# Substitutions in a minibinder against trafficking protein particle complex subunit 6B

The starting design is a 69-residue minibinder modelled against an arthropod trafficking protein particle complex subunit 6B. All structures and changes in binding described here come from computation, not measurement.

Target: MADDILLDFLHMEYVQLIDDLKGTDNNDVSRQENVGFEVGFRFIEKYTREWNRFKEELEIIKFICKEFWSAIFGKQADTLRTNHQGIYVLIDNQFRFVLKLSDTQQFMNVIVKYLAFSCGLIRGALANLGIISIVTAEVLTPPSIKFQIQIQPQN

Starting design: RRISADALRALGADEIRYRIDLDPDFVTVVYRDADGQWHMGEIPRSEVDDDLFDAADADGDDFDEIDLD

Computed backbone of the complex, before any changes:
Amino acid sequence: MADDILLDFLHMEYVQLIDDLKGTDNNDVSRQENVGFEVGFRFIEKYTREWNRFKEELEIIKFICKEFWSAIFGKQADTLRTNHQGIYVLIDNQFRFVLKLSDTQQFMNVIVKYLAFSCGLIRGALANLGIISIVTAEVLTPPSIKFQIQIQPQN
Amino acid sequence: RRISADALRALGADEIRYRIDLDPDFVTVVYRDADGQWHMGEIPRSEVDDDLFDAADADGDDFDEIDLD
């Protein structure tokens, strides 16, 4: 979809511009997570035809690992693991934003913003489906990133 | 900026949001404080014991891999 490529370009240019102008602080992290949230929330609205899949929590997470991930990052996630009790682990061994940032001194500042954006994407998509979640990330051996999705009590 | 392991434990597992363990001397964490504000801090590796991140990381032995077919 043309929107997927456009969003990728816009996000990379926006993050690079922010790094050039003011460096990383806690306001930048929150802003990136919120941008991701808005993008993920809006993106899921395009998939109303998937309504039957969105009735099952596991099928929603599989959609995030497959169609959602492919549309935004250009590939499916490599691994999905779960305890079947509301915690999911998603691993991408060739994470696009890490691949583009190798060998820079500003790696730490920029990778944090990409992690925030990516966790926001997942949280926003789930929020559109009425699912409150906490999404965290760990940098494994680059370019591998582990995302953890913890589904919260829904009332 | 530096955060102690004890201070990090007091926040709760849900508030440790990102973790970057690439430096031999410290682990970088992004976390939220009690007021919901985001911080980036460093923990000296000497303060990282085996249990520090266990509550934030769900233990993996009971996890199943899902076929993404």

The binder's first strand pairs with the target's backbone at Ala137 and Val139, setting binder Tyr18 and Ile20 against the target helix bearing Leu115. The binder's tail follows another target strand, around Leu80 to Thr82, with binder Phe63, Ile66 and Leu68 supplying hydrophobic contacts.

Each trial alters the working design, the best so far, and is compared with it. Substitutions are always in the binder and carry forward only if predicted binding improves.

## Trial 1: Phe63Tyr and Asp64Glu

The variant's predicted hold on the target is looser. In the tail, Tyr63 keeps most of phenylalanine's contacts but loses target Val89, perhaps because a hydroxyl suits that greasy spot poorly. Glu64 reproduces aspartate's hydrogen bonds to target Thr82 and His84.

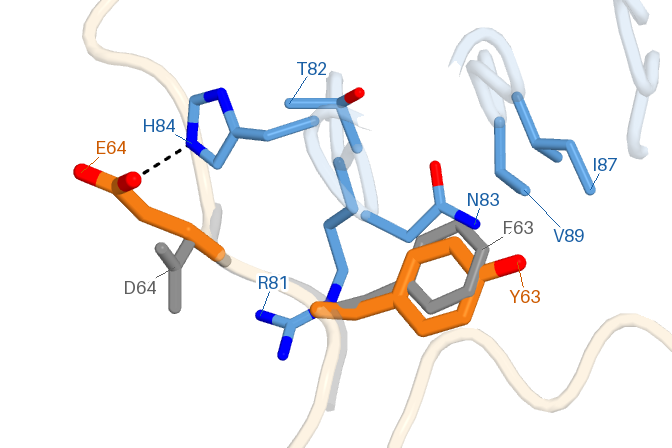
Phe63Tyr and Asp64Glu near target Arg81, His84 and Val89, with old side chains gray, new ones orange and target residues blue. Dashes in these pictures mark polar contacts in a single prediction; some don't hold up in repeat predictions, and the text doesn't count them.

## Trial 2: Leu22Ile and Asp54Gly

Predicted affinity stays about level, so neither is kept. In the loop after the first strand, Ile22 retains target Pro142 but loses Val139. Position 54, in the second helix, has no lasting target contact with either residue.

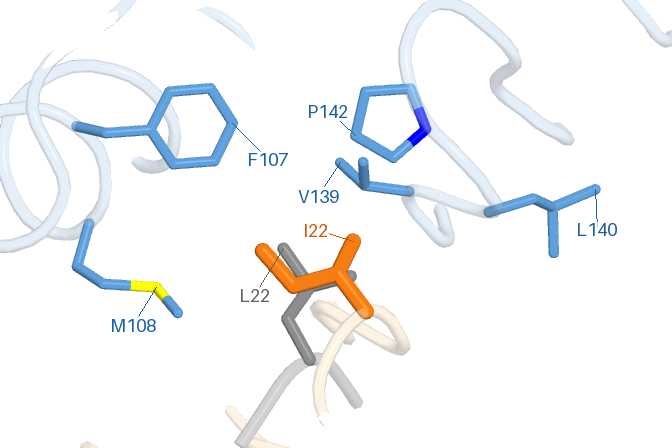
Leu22Ile near target Met108, Val139 and Pro142.

## Trial 3: Ile20Phe and Ala56Gln

In this model, the pair leaves the binder much worse at binding. Phe20 keeps target Met108, Leu115 and Val139 and adds Ile111 and Val112, but touching more need not mean fitting better: the ring may crowd this hydrophobic site. Gln56, in the second helix, preserves the backbone hydrogen bond to target Gln148.

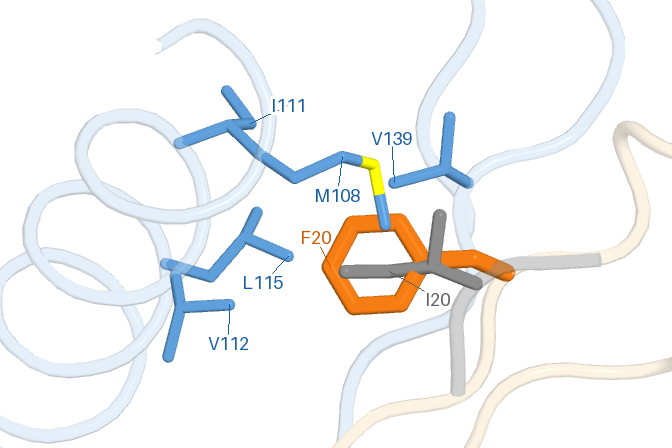
Ile20Phe among target Met108, Ile111, Val112, Leu115 and Val139.

## Trial 4: Ile16Val and Arg17Tyr

Swap these in and the binder is predicted to end up weaker. Loop position 16 only grazes target Thr136 either way. On the first strand, Tyr17 keeps the backbone bond to target Ala137 and gains contact with Ile134 and Thr136, while binder Asp14 loses that same Ile134. The contacts offer no clear explanation.

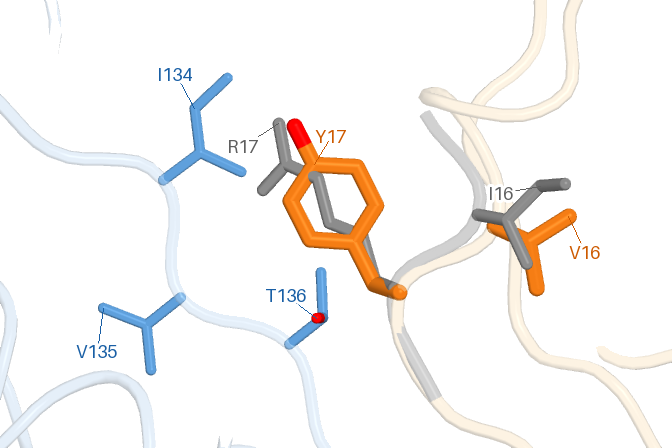
Arg17Tyr and Ile16Val beside target Ile134, Val135 and Thr136.

## Trial 5: Arg17Lys and Phe63Tyr

Carrying these, the binder is impaired in predicted binding. Lys17 preserves the strand pairing. Tyr63 again loses target Val89, and here also its backbone bond to Arg81. Two setbacks with tyrosine suggest that the unadorned ring fits better.

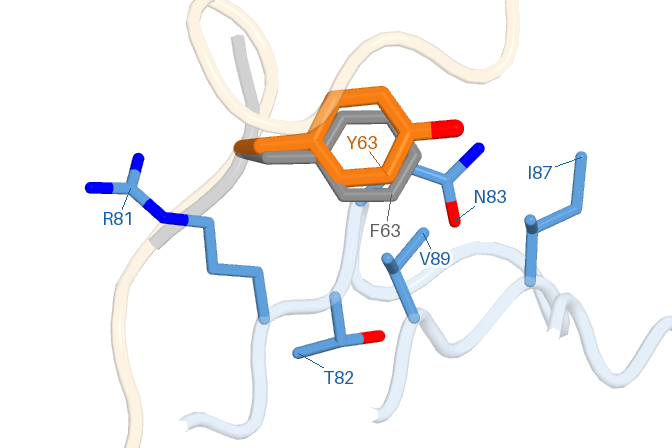
Phe63Tyr near target Arg81, Ile87 and Val89.

## Trial 6: Arg19Ser and Asp69Asn

The model rates this a far poorer binder. Ser19 maintains the strand pairing with target Ala137 and Val139 but gives up arginine's packing and salt bridge with Glu138. Terminal Asn69 loses the salt bridge to target Lys66. Either lost charge pair could matter.

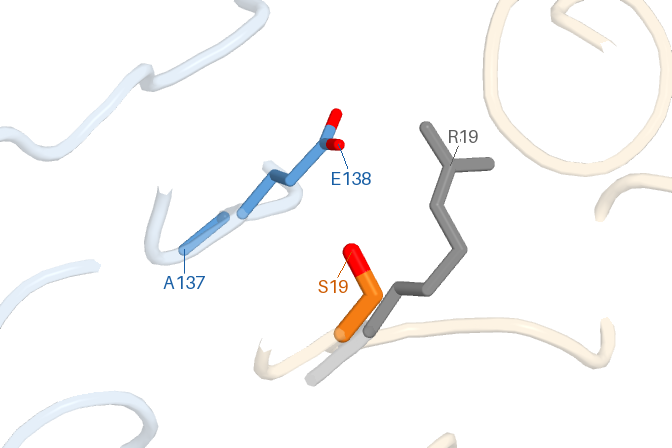
Arg19Ser beside target Ala137 and Glu138.

## Trial 7: Met40Lys and Ala56Ile

The predicted hold is firmer, and this becomes the working design. On the third strand, Met40 only brushed the target, whereas Lys40 hydrogen-bonds to target Asn109. Ile56 lays its branched side chain across target Thr136 and Glu138, and the backbone bond to Gln148 passes from binder position 56 to Ala55. Both substitutions plausibly help by engaging underused surface.

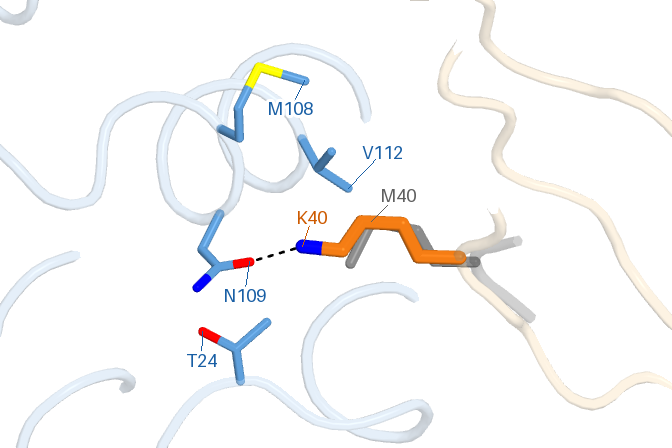
Met40Lys near target Met108, Asn109 and Val112.

## Trial 8: Asp59Gly and Asp64Glu

Predicted affinity falls sharply. In the working design, loop residue Asp59 rests against target Arg81 and Val89 and forms salt bridges with Arg81 and Lys146. Glycine loses all of this and makes the loop more flexible. Glu64 again preserves its contacts, so position 59 is the likelier cause.

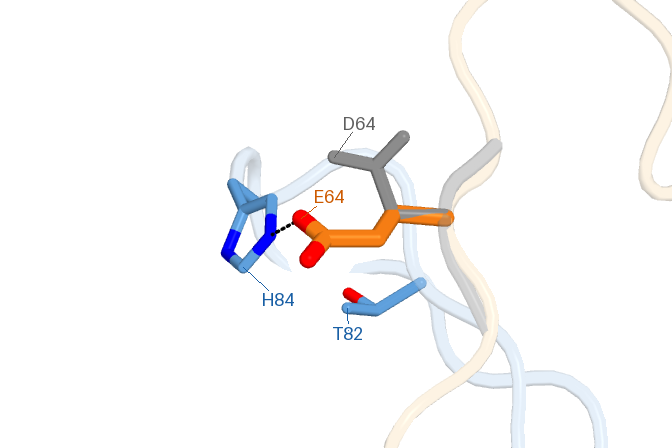
Asp64Glu beside target Thr82 and His84.

## Trial 9: Leu22Ile and Lys40Gln

In this model the binder improves, and both substitutions enter the working design. Ile22 keeps target Val139 and Pro142 and now reaches Met108, extending the hydrophobic contact. Gln40 retains the hydrogen bond to target Asn109, which therefore needs no positive charge. Leu22Ile brought no gain alongside Asp54Gly, so any benefit may depend on context.

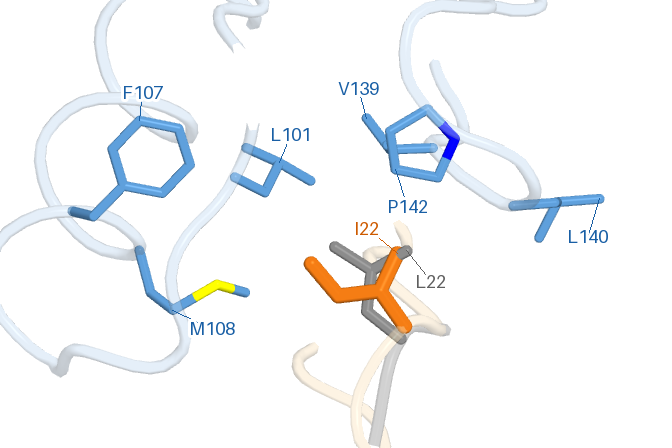
Leu22Ile near target Phe107, Met108, Val139 and Pro142.

## Trial 10: Ile16Gln and Ile56Lys

With these swapped in, the binder is expected to be much weaker. Gln16 loses only a glancing touch on target Thr136. Lys56 gives up isoleucine's packing against target Thr136 and Glu138 and forms no salt bridge in exchange, probably the greater cost.

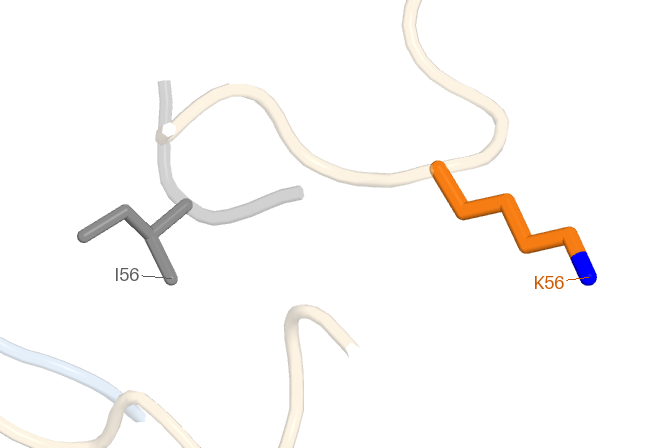
Ile56Lys, with the old binder overlaid on the new pose.

## Trial 11: Arg19Lys and Asp21Phe

Predicted binding is severely impaired. Lys19 keeps the salt bridge to target Glu138 but loses Leu140, which arginine touches in the working design. Just past the strand, Phe21 retains the backbone bond to target Val139 and covers Glu138 and Leu140, while binder Ile56 and Asp57 lose their packing against Glu138. The ring may disturb this cluster, or lysine may poorly replace arginine's broad, flat tip.

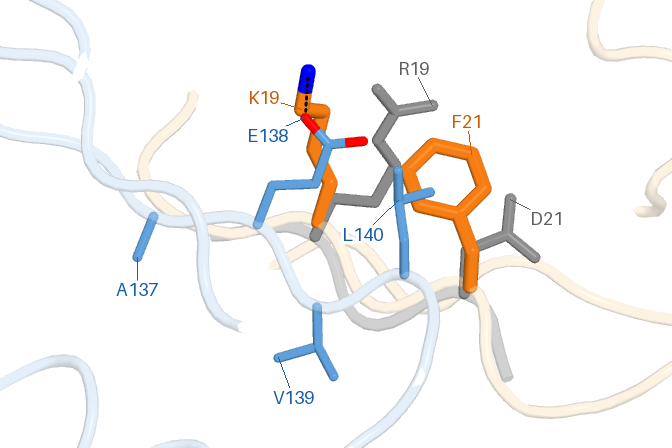
Arg19Lys and Asp21Phe along target Ala137 to Leu140.

## Trial 12: Arg19Leu and Glu42Asp

This is likely a far poorer binder, according to the model. Leu19 still lies against target Glu138 but cannot pair with its charge, and it loses Leu140. On the third strand, Asp42 gives up only a faint contact with target Gln105, so losing arginine is the more plausible cause.

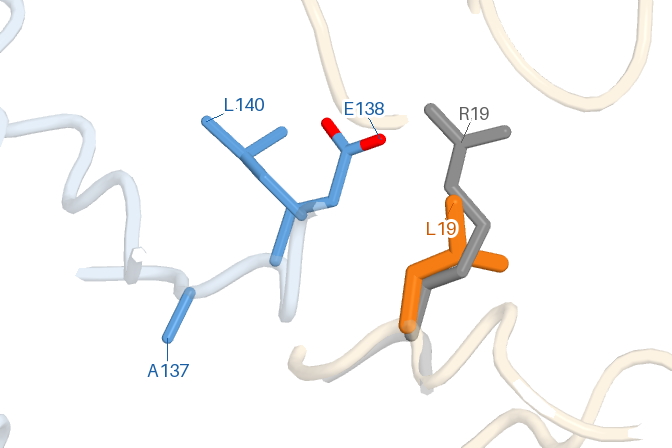
Arg19Leu near target Ala137, Glu138 and Leu140.

## Trial 13: Asp21Pro and Gly60Ala

The modelled hold is looser. Proline has no backbone NH to donate, and Pro21 touches target Val139 without aspartate's backbone bond. Loop residue Ala60 loses glycine's backbone bond to target Arg81. Either loss could loosen the fit.

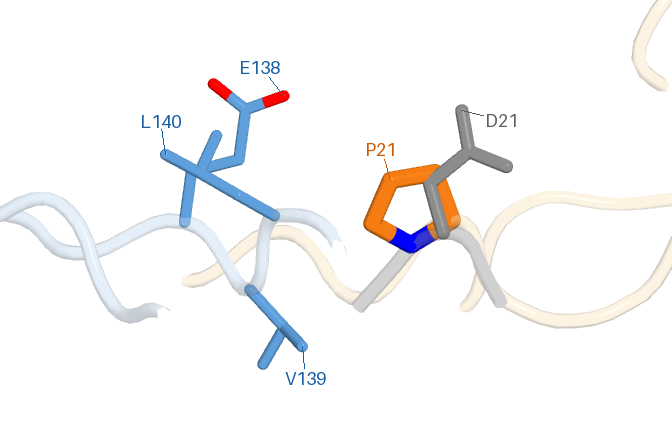
Asp21Pro beside target Glu138, Val139 and Leu140.

## Trial 14: Gln40Glu and Asp59Leu

The result is a large loss of predicted affinity. Glu40, whose side chain cannot donate a hydrogen bond as lysine and glutamine can, loses target Asn109. Leu59 forfeits the salt bridge to target Arg81 and the contact with Val89. As with glycine, removing the acid beside a basic patch seems costly.

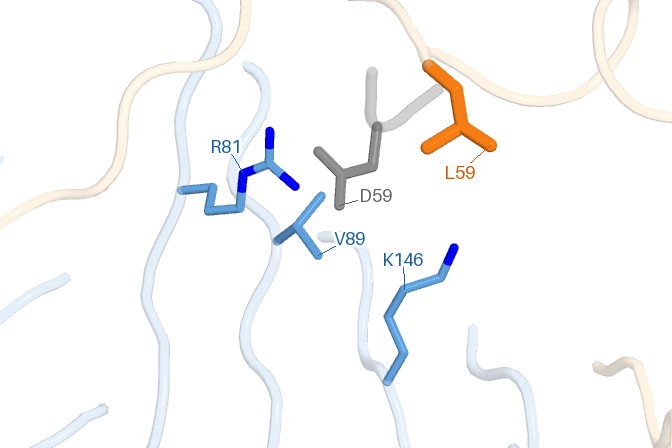
Asp59Leu near target Arg81, Val89 and Lys146.

## Trial 15: Ile20Val and Ile22Arg

In this model, the variant binds far worse. The shorter Val20 no longer reaches target Leu115. Arg22 finds a salt bridge with target Asp103 and contact with Phe107, but abandons Met108 and Val139, and binder Asp21 loses its backbone bond. The new charge pair apparently cannot repay these losses.

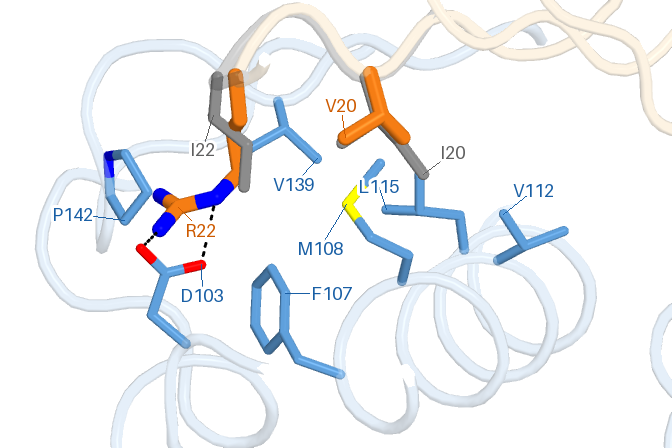
Ile22Arg and Ile20Val near target Asp103, Met108, Leu115 and Val139.

## Trial 16: Ile20Phe and Asp64Thr

These make for a much weaker binder in the prediction. Phe20 again adds target Ile111 and Val112. Thr64 keeps its hydrogen bonds but no longer nestles against target His84. A second large drop with phenylalanine, under a different partner substitution, supports the idea that it is too bulky.

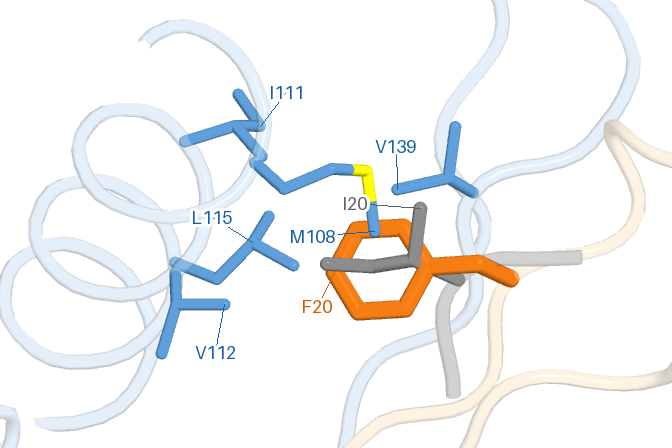
Ile20Phe surrounded by target Met108, Ile111, Val112, Leu115 and Val139.

## Trial 17: Asp21Ser and Ile56Lys

Carrying this pair, the binder is greatly impaired in computed binding. Ser21 preserves the backbone bond to target Val139. Lys56 touches target Ile87 in place of Thr136 and Glu138. Glutamine and lysine at position 56 have both accompanied large drops, suggesting that a nonpolar side chain suits it better.

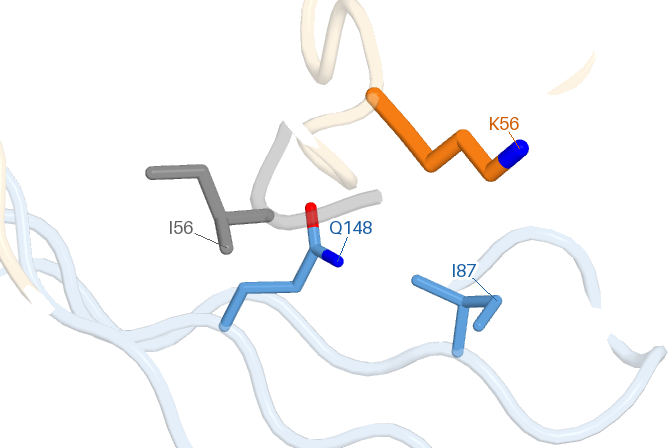
Ile56Lys near target Ile87 and Gln148, with the old binder overlaid on the new pose.

## Trial 18: Ala58Thr and Ile66Asn

The prediction points to a poorer binder. Loop residue Thr58 touches target Gln148 but loses alanine's backbone bond to it and the contact with Ile87. In the tail, Asn66 keeps target Lys62 and Leu80 but loses Leu58 and Thr82, as might be expected of a polar amide on a largely hydrophobic patch.

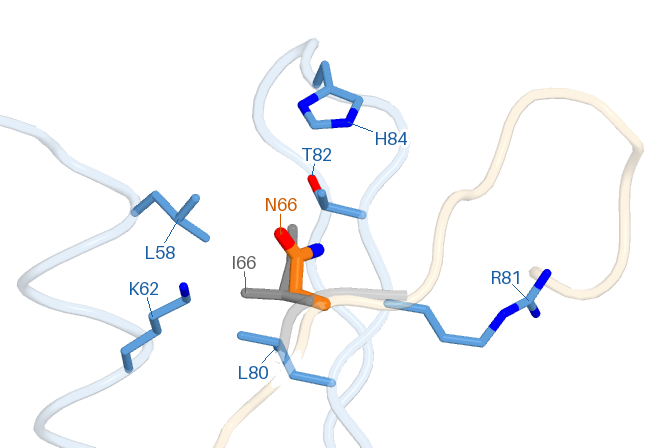
Ile66Asn near target Leu58, Lys62, Leu80 and Thr82.

## Trial 19: Arg17Glu and Ile20Val

The predicted hold is looser. Glu17 keeps the backbone bond to target Ala137, though its reversed charge could contribute. Val20 again falls short of target Leu115. Together with the phenylalanine trials, this suggests a site sized for isoleucine.

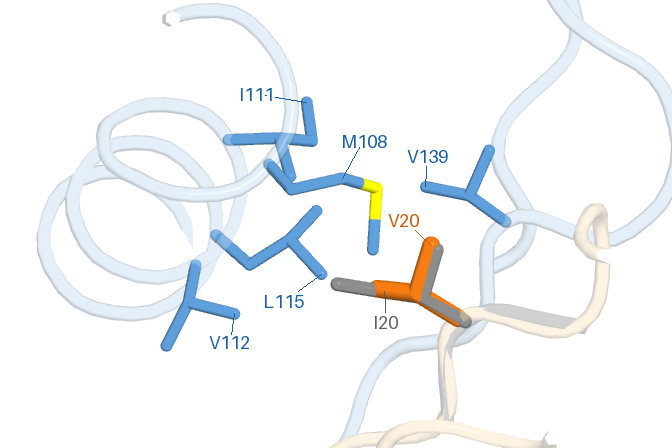
Ile20Val near target Met108, Leu115 and Val139.

## The final design

The best design comes from trial 9. It differs from the start by Leu22Ile, Met40Gln and Ala56Ile, and is predicted to bind far better, with a confidently modelled interface.

Final design: RRISADALRALGADEIRYRIDIDPDFVTVVYRDADGQWHQGEIPRSEVDDDLFDAIDADGDDFDEIDLD

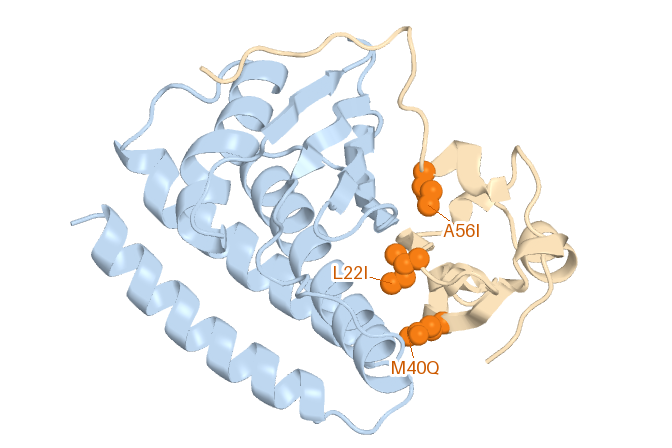
The final complex, with the target pale blue, the binder pale orange and side chains that differ from the start as orange spheres.

## What this target wants from a binder

Because substitutions came in pairs, preferences at individual positions are inferences. The predictions favor a binder strand, continuing through position 21, that pairs with target Ala137 and Val139. Along it, binder Tyr18 and Ile20 meet the hydrophobic surface around target Leu115, Arg19 pairs with target Glu138, and Ile22 spans target Met108, Val139 and Pro142.

Elsewhere they favor a hydrogen-bond donor at binder position 40 for target Asn109, a branched nonpolar residue at 56 over target Thr136 and Glu138, and aspartate at 59 facing target Arg81. In the tail, binder Phe63, Ile66 and Leu68 supply packing, while Gly60 and Asp64 supply hydrogen bonds.

The predictions argue against resizing binder Ile20, replacing Arg19 or Asp59, adding a hydroxyl to Phe63, putting proline at 21, or placing polar side chains at 22, 56 or 66. They favor a close fit and intact backbone pairing over simply touching more of the target.